# Walking a minibinder across an aromatic patch

A tryptophan sits on a target helix, with a phenylalanine one turn away and charged residues on either flank. It belongs to bacterial N-acylneuraminate cytidylyltransferase/CMP-N,N'-diacetyllegionaminic acid synthase, the target of our 76-residue minibinder. Every structure and binding effect here is computed rather than measured.

Target sequence: MYEDKRVLAIIPARGGSKRIPGKNVKILGDKPLIAWTVEAAKKSAYIDRLILSSDDNAIAKVAQEHGCDVPFMRPDSLATDTATSADVVIHALNFLGDGLFDYVILLQPTSPFRSCEDVDGAIKGCLSGGFSSLISTRPVRENPSWMYSQEGEVLSSLSERLGEAASLRWQILNGAIYVFDVRWFLRNRAFMDEKTRLYSMPWERSVDIDTMEDWAWAEFLLDKGILTWR

Starting binder: MTKEEAIKFIKDTIDYFVEEFEDIEEEDAKKFKKAGDEYLEDLSNEDAFVEMMKIFLKYGPWDPLELFKAYLVLEN

Predicted starting complex, target first:
């Protein structure tokens, strides 16, 4: 709870990873991938309830062993490649019942290196100002003046289209944290609008694991002591 | 990416940090070059590469995974 607002944390994890079979239960460093996210959420001062949404019993077992509640199994219709994250959140809210929580924090297990300080900072950043949503980002290090769109063999400069905006310090969504007001979310069926707040994270805490190269990178950060928690 | 391409990528990255990267502190640019040259002299020197990566993560102009991919090529 933060300033009398009740916070639900949802970890969405389906079993059907194609590029890394069994990804969410595969050991990263010294614990299963999903356990990194469960542990960061469990250390939060402000999360009132932490739940898993999964179709996979092995994922559910690991999450429970690390202290994550599993109040339901996700229906198969919501575990497809076409199911949206919004559908998953709506299902969880409907199952738990109306009016129990004021805010949701959605924590994707493929972003294992967000810290508990990132979780709590994002909650405070959204709730302290009464904002409807907040999403985590990282700085864009790629220079927009080096970016081109391509149609066939024709390249078009991004910096020419942006003009003076090309020199701005850009942010990109990193997928690690989504915070949103429940009533606002149910009306808009979206995670962001033009008023959405941003929470910037450094590159080493913005890891997103999709491929075995991403996995090797995550292992390298852990093994070489590059990750520093605040 | 070939081993030759990975070595070229690392050399080009060092040259960028020393010659073109204006936002880097001079001390860190020198450390990056020293660590990078040590790594290129002895590709088994993982500590030199780790020093490069720590500085890259602070200052790098692009995705650190690209530097890491070059390292993976050279480890095989």
């Amino acid at each position: 709870m933060y300033e009398d607002k009740r916070v639900l944390a949802i970890i969405p994890a389906r079993g059907g990873s194609k590029r890394i079979p069994g990804k969410n239960v595969k050991i990263l460093g010294d614990k299963p991938l999903i356990a990194w996210t469960v542990e960061a959420a469990k250390k939060s001062a402000y999360i009132d309830r932490l739940i898993l949404s999964s179709d996979d019993n092995a994922i559910a077992k690991v999450a429970q062993e690390h202290g994550c509640d599993v109040p339901f199994m996700r229906p198969d219709s919501l575990a497809t490649d076409t199911a949206t994250s919004a559908d998953v959140v709506i299902h969880a809210l409907n199952f738990l019942g109306d009016g129990l929580f004021d805010y949701v924090i959605l924590l994707q297990p493929t972003s294992p290196f967000r810290s508990c300080e990132d979780v709590d900072g994002a909650i405070k950043g959204c709730l302290s100002g009464g904002f409807s949503s907040l999403i985590s980002t990282r700085p864009v290090r790629e220079n927009p003046s080096w970016m081109y769109s391509q149609e066939g063999e024709v390249l078009s400069s991004l910096s020419e289209r942006l003009g003076e905006a090309a020199s701005l310090r850009w942010q990109i969504l990193n997928g690690a944290i989504y915070v949103f007001d429940v009533r606002w979310f149910l009306r808009n069926r979206a995670f962001m609008d033009e008023k959405t707040r941003l929470y910037s994270m450094p590159w080493e805490r913005s890891v997103d694991i999709d491929t075995m190269e991403d996995w090797a990178w995550a292992e390298f950060l852990l093994d070489k002591g590059i990750l520093t928690w605040r | 990416m070939t081993k030759e391409e990975a070595i070229k990528f690392i050399k080009d990255t060092i040259d960028y940090f020393v010659e073109e990267f204006e936002d880097i502190e001079e001390e860190d640019a020198k450390k990056f070059k020293k660590a990078g040259d040590e790594y290129l002299e002895d590709l088994s020197n993982e500590d030199a590469f780790v020093e490069m990566m720590k500085i890259f993560l602070k200052y790098g102009p692009w995705d650190p995974l690209e530097l890491f991919k070059a390292y993976l090529v050279l480890e095989n």

Those aromatics are Trp217 and Phe220, and the binder's third and fourth helices lie against them. Throughout, residues numbered above 100 are the target's, and the rest are the binder's. Each candidate is built from and compared with the incumbent, the best design so far.

## 1. Glu46 to Asp, Lys69 to Arg

When it comes to this pair, predicted binding gets better. On helix 3, the shorter Asp46 keeps the salt bridge to Lys224 and adds packing against it. On helix 4, Arg69 pairs with Glu213 as lysine did. Val50 and Met53 also reach Ile226, suggesting a snugger fit, though neither mutation can be credited alone. This becomes the incumbent.

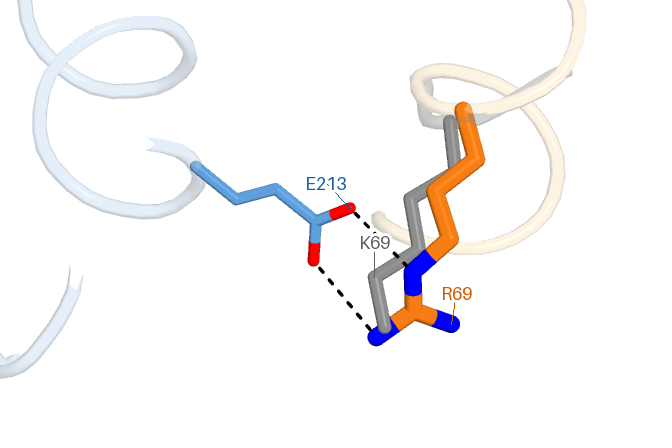
Lys69 to Arg beside Glu213, with the old side chain gray, the new one orange and the target residue blue. Throughout, dashed lines are the polar contacts of just the one model drawn; the text counts only contacts that most of the models share.

## 2. Met53 to Phe, Lys54 to Arg

Put these into helix 3, and predicted affinity falls steeply. In the incumbent, Met53 rests on Trp217 and Ile226, and Lys54 on Ile226. The candidate cannot be placed reliably, so there are no new contacts to read. Perhaps a rigid ring fits these surroundings less easily than flexible methionine.

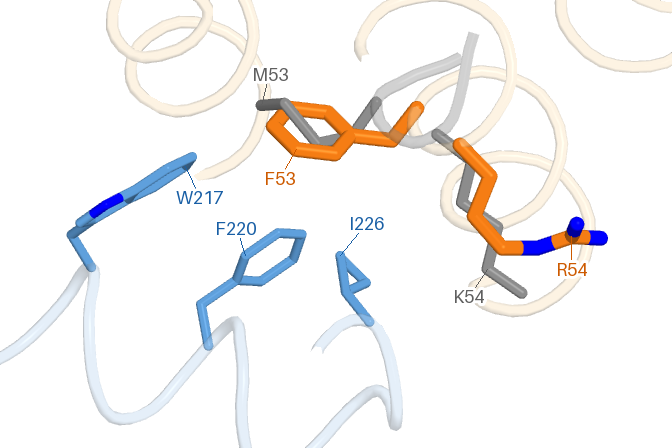
Met53 to Phe and Lys54 to Arg, with target Trp217, Phe220 and Ile226.

## 3. Met53 to Phe, Glu66 to Asp

This variant's modelled binding falls far short of the incumbent's, again without a dependable bound structure. Glu66, on helix 4, has no lasting target contact, so suspicion falls on the repeated Phe53, at least among its present neighbours.

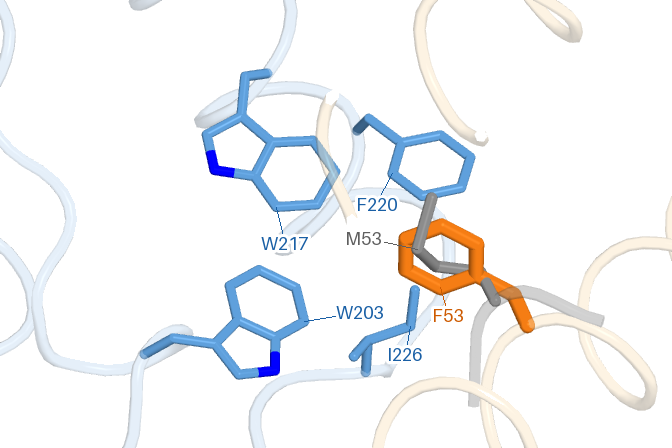
Met53 to Phe, with target Trp203, Trp217, Phe220 and Ile226.

## 4. Leu57 to Asn, Tyr71 to Phe

These mutations seem to hurt predicted binding badly. Leu57, on helix 3, normally lies against Trp203 and Trp217, while Tyr71, on helix 4, meets Phe220. The new arrangement is uncertain, but a polar amide is plausibly a poor substitute for leucine against two tryptophans.

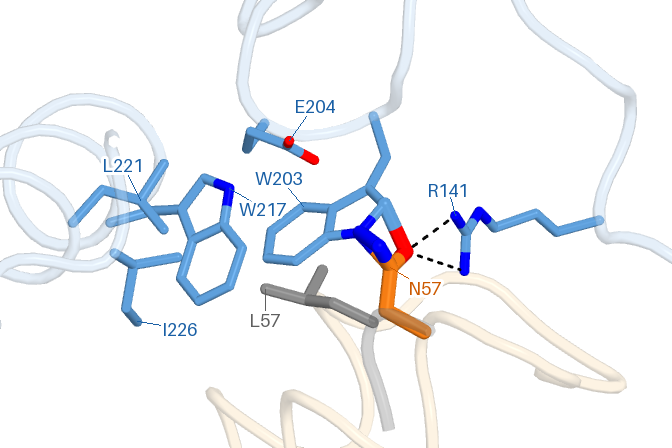
Leu57 to Asn amid target residues including Trp203 and Trp217.

## 5. Asp63 to Phe, Phe68 to Val, Leu72 to Asp

The prediction for this trio is severely impaired binding. In the incumbent, loop residue Asp63 touches Trp203, Phe68 on helix 4 spans Ala216, Trp217 and Phe220, and Leu72 has no steady partner. No trustworthy complex emerges. Valine probably cannot cover what the ring covers, although the other mutations may contribute.

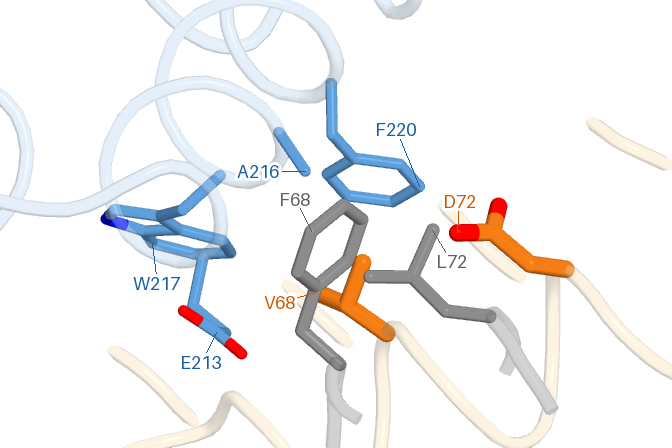
Phe68 to Val and Leu72 to Asp, with target Glu213, Ala216, Trp217 and Phe220.

## 6. Phe49 to Ile, Leu72 to Met

Put simply, this pair is expected to make the binder stick more tightly. Position 49, on helix 3, gives up its packing on Phe220, and Met53 now reaches that ring. Met72, like leucine, makes no persistent contact. Asp46 loses its packing on Lys224, and Val50 leaves Ile226, so the contacts do not readily explain the gain. Both mutations carry forward.

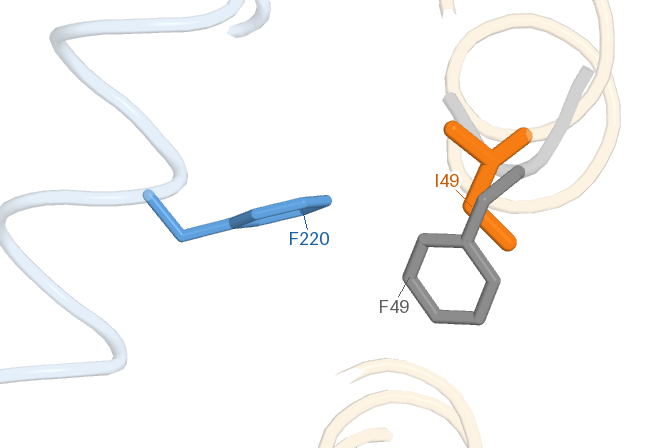
Phe49 to Ile beside target Phe220.

## 7. Phe68 to Trp, Arg69 to His

With these two, predicted binding gets worse. Trp68 keeps phenylalanine's partners and adds Glu213, while His69 trades the salt bridge to Glu213 for a hydrogen bond. Mostly neutral histidine may suit that carboxylate less well, or the larger indole may crowd the site.

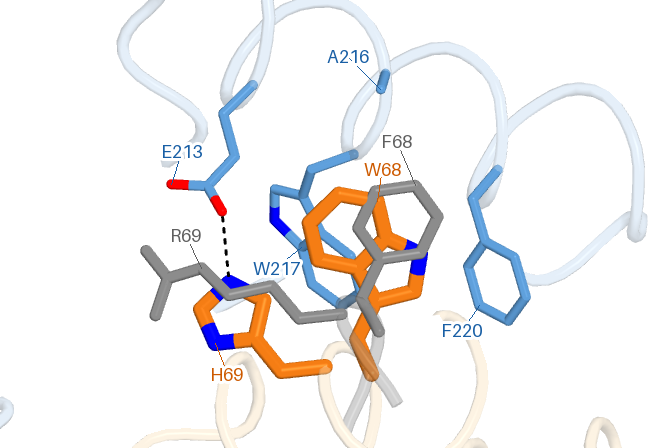
Phe68 to Trp and Arg69 to His, with target Glu213, Ala216, Trp217 and Phe220.

## 8. Leu57 to Thr, Pro64 to Met

When you introduce these mutations, computed affinity drops sharply. Leu57 and Pro64 both nestle against Trp203 and Trp217, and their replacements leave the binder's placement unresolved. Threonine offers less hydrophobic reach, and removing proline may loosen the start of helix 4.

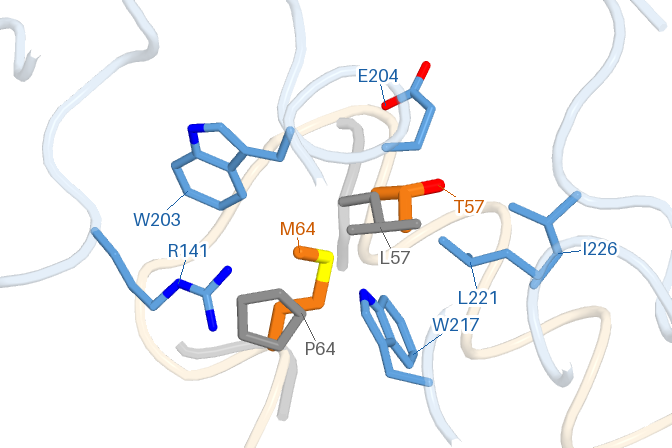
Leu57 to Thr and Pro64 to Met amid target residues including Trp203 and Trp217.

## 9. Arg69 to Lys, Tyr71 to Phe

In predicted binding, this variant underperforms the incumbent. Lys69 preserves the Glu213 salt bridge, but Phe71 only grazes Phe220, where tyrosine packed. Ile49 and Met72 gain contact with that ring, apparently without making up for the missing hydroxyl or guanidinium group.

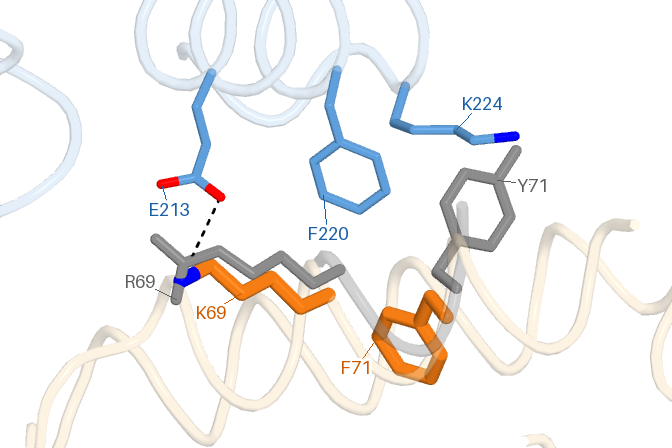
Arg69 to Lys and Tyr71 to Phe, with target Glu213, Phe220 and Lys224.

## 10. Pro61 to Ala, Arg69 to Lys

This combination appears to do great harm to modelled binding. Loop position 61 loses its faint touch on Arg141, Lys69 merely brushes Glu213 with no salt bridge, and Leu57 leaves Trp203. Since lysine makes that bridge in candidate 9, a more flexible loop may be unsettling the interface.

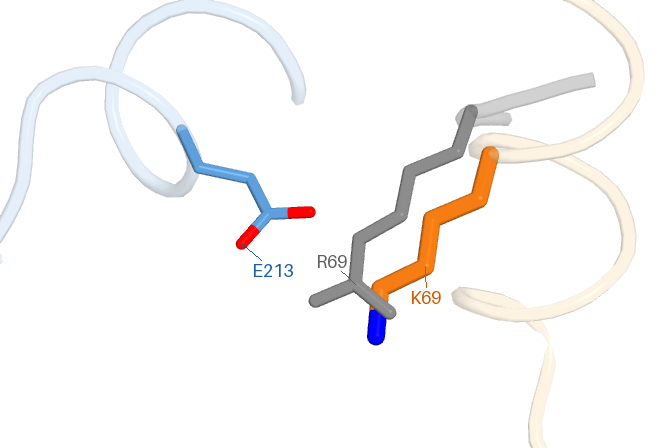
Arg69 to Lys beside target Glu213.

## 11. Val50 to Ile, Leu57 to Ala

The calculation for these helix 3 mutations returns much weaker binding. The incumbent's Val50 leans on Lys224, and its Leu57 on both tryptophans. The candidate finds no convincing placement, and alanine's lone methyl group probably leaves a gap.

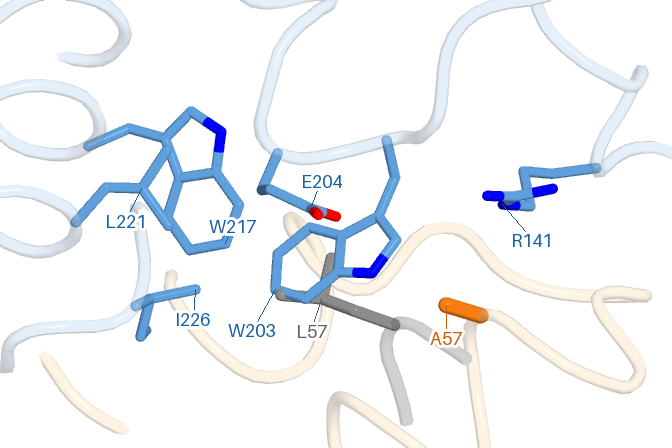
Leu57 to Ala amid target residues including Trp203 and Trp217.

## 12. Leu57 to Thr, Leu65 to Tyr, Arg69 to Lys

In short, this binder is predicted to stick far less tightly. Thr57 keeps Trp203 but loses Trp217. On helix 4, Tyr65 retains leucine's Trp217 contact, reaches Arg141 and hydrogen-bonds to Glu213, while Lys69 touches Glu213 without a salt bridge. The binder shifts, bringing Pro61 onto Pro139 and taking Met53 off Trp217 and Ile226. New contacts at the rim seem poor compensation for central packing.

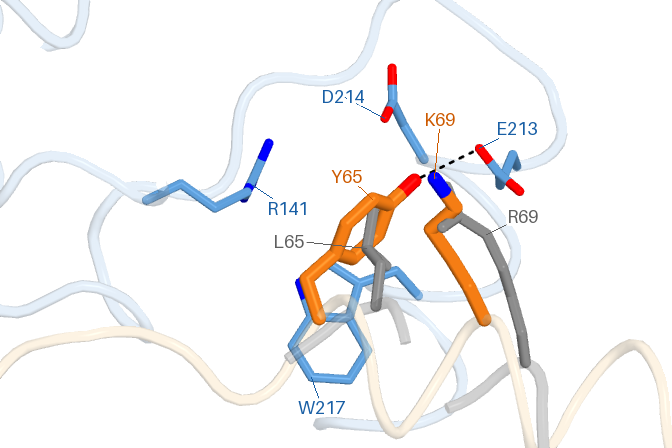
Leu65 to Tyr and Arg69 to Lys, with target Arg141, Glu213, Asp214 and Trp217.

## 13. Lys54 to His, Gly60 to Gln

As for this pair, computed binding gets worse. His54 rests on Ile226 as lysine did. In the loop, where glycine skimmed Arg141, Gln60 packs against Trp203 and hydrogen-bonds to it. Leu57, however, loses both tryptophans, which may outweigh that gain.

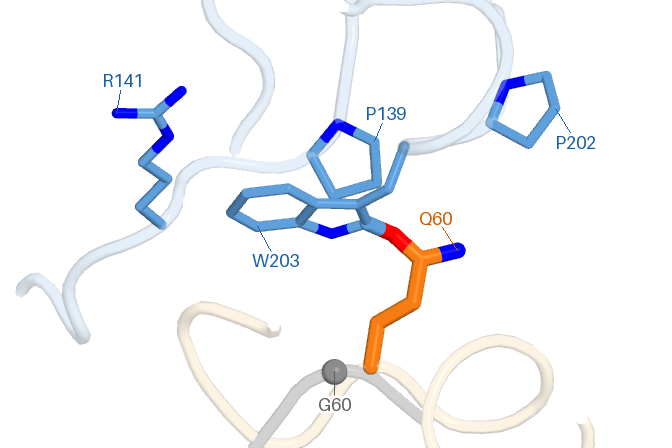
Gly60 to Gln, with target Pro139, Arg141, Pro202 and Trp203.

## 14. Phe21 to Tyr, Met53 to Phe, Tyr59 to Glu

Put these into the incumbent, still candidate 6, and predicted affinity rises greatly. Phe53 keeps methionine's contacts with Trp217 and Phe220 but drops Ile226. Loop residue 21 stays clear of the target, and position 59, on helix 3, still only grazes Arg141. Ile49 gains Phe220, Phe56 makes a backbone hydrogen bond to Arg141, and Leu57 exchanges Trp203 for Glu204.

Why does Phe53 fare differently here than in candidates 2 and 3? Replacing Phe49, one turn away, with isoleucine may have made room, although the accompanying mutations differ too. All three mutations carry forward.

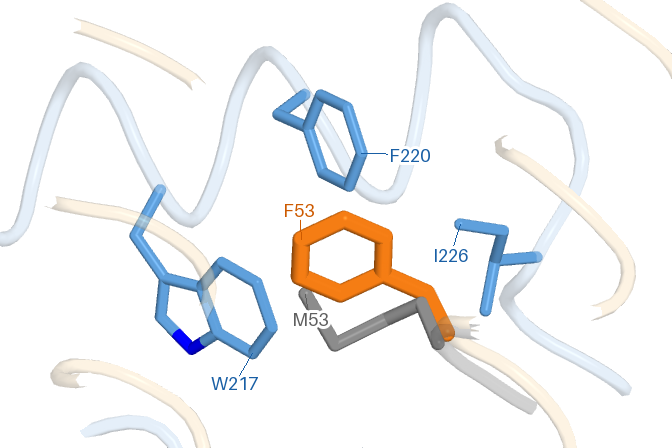
Met53 to Phe, with target Trp217, Phe220 and Ile226.

## 15. Asp46 to Asn, Arg69 to Met

This variant's expected binding trails far behind the incumbent's. Both salt bridges disappear: Asn46 only hydrogen-bonds to Lys224, and Met69 only packs against Glu213. Ile49 also leaves Phe220, and Lys54 leaves Ile226. The charge pairs may help hold the helices in register, though their separate contributions are unknown.

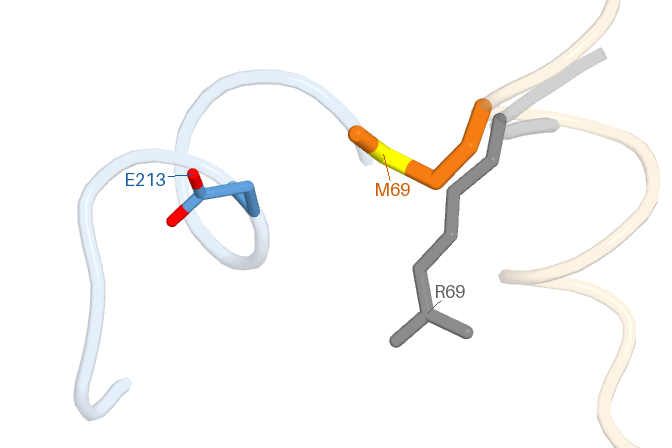
Arg69 to Met beside target Glu213.

## The resulting design

Candidate 14 is the overall best, with a confidently modelled interface and far better predicted binding than the start. It carries Phe21 to Tyr, Glu46 to Asp, Phe49 to Ile, Met53 to Phe, Tyr59 to Glu, Lys69 to Arg and Leu72 to Met.

Final binder: MTKEEAIKFIKDTIDYFVEEYEDIEEEDAKKFKKAGDEYLEDLSNDDAIVEMFKIFLKEGPWDPLELFRAYMVLEN

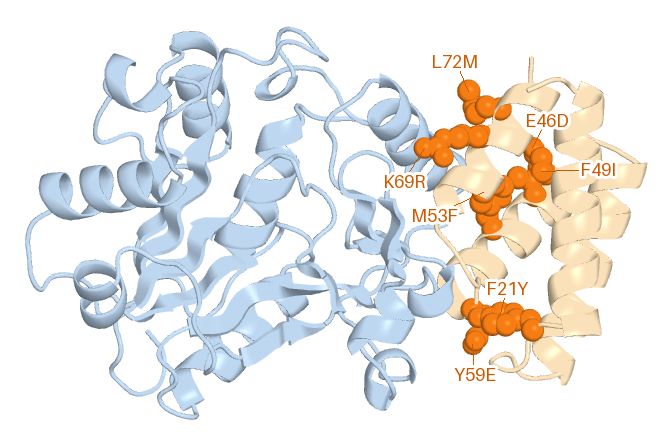
The final complex, with the target pale blue, the binder pale orange and side chains that differ from the start as orange spheres.

## What this target wants

The predictions favor hydrophobic cover over the target's Trp217 and Phe220, supplied by the binder's Phe53, Leu57, Pro64, Leu65, Phe68 and Tyr71. Phe53 is favored only in a design that also has the smaller Ile49. Around this core, they favor an acid at 46 facing Lys224 and arginine at 69 facing Glu213. They also favor keeping Gly60 and Pro61, in a stretch where residues 56, 57, 60 and 62 make backbone hydrogen bonds to Arg141.

Because the mutations come in groups, each preference is an inference. With that caution, the predictions argue against making Leu57 smaller or polar, shrinking Phe68, replacing Pro61 or Pro64, removing both salt bridges, or adding rim contacts at the expense of packing on Trp217.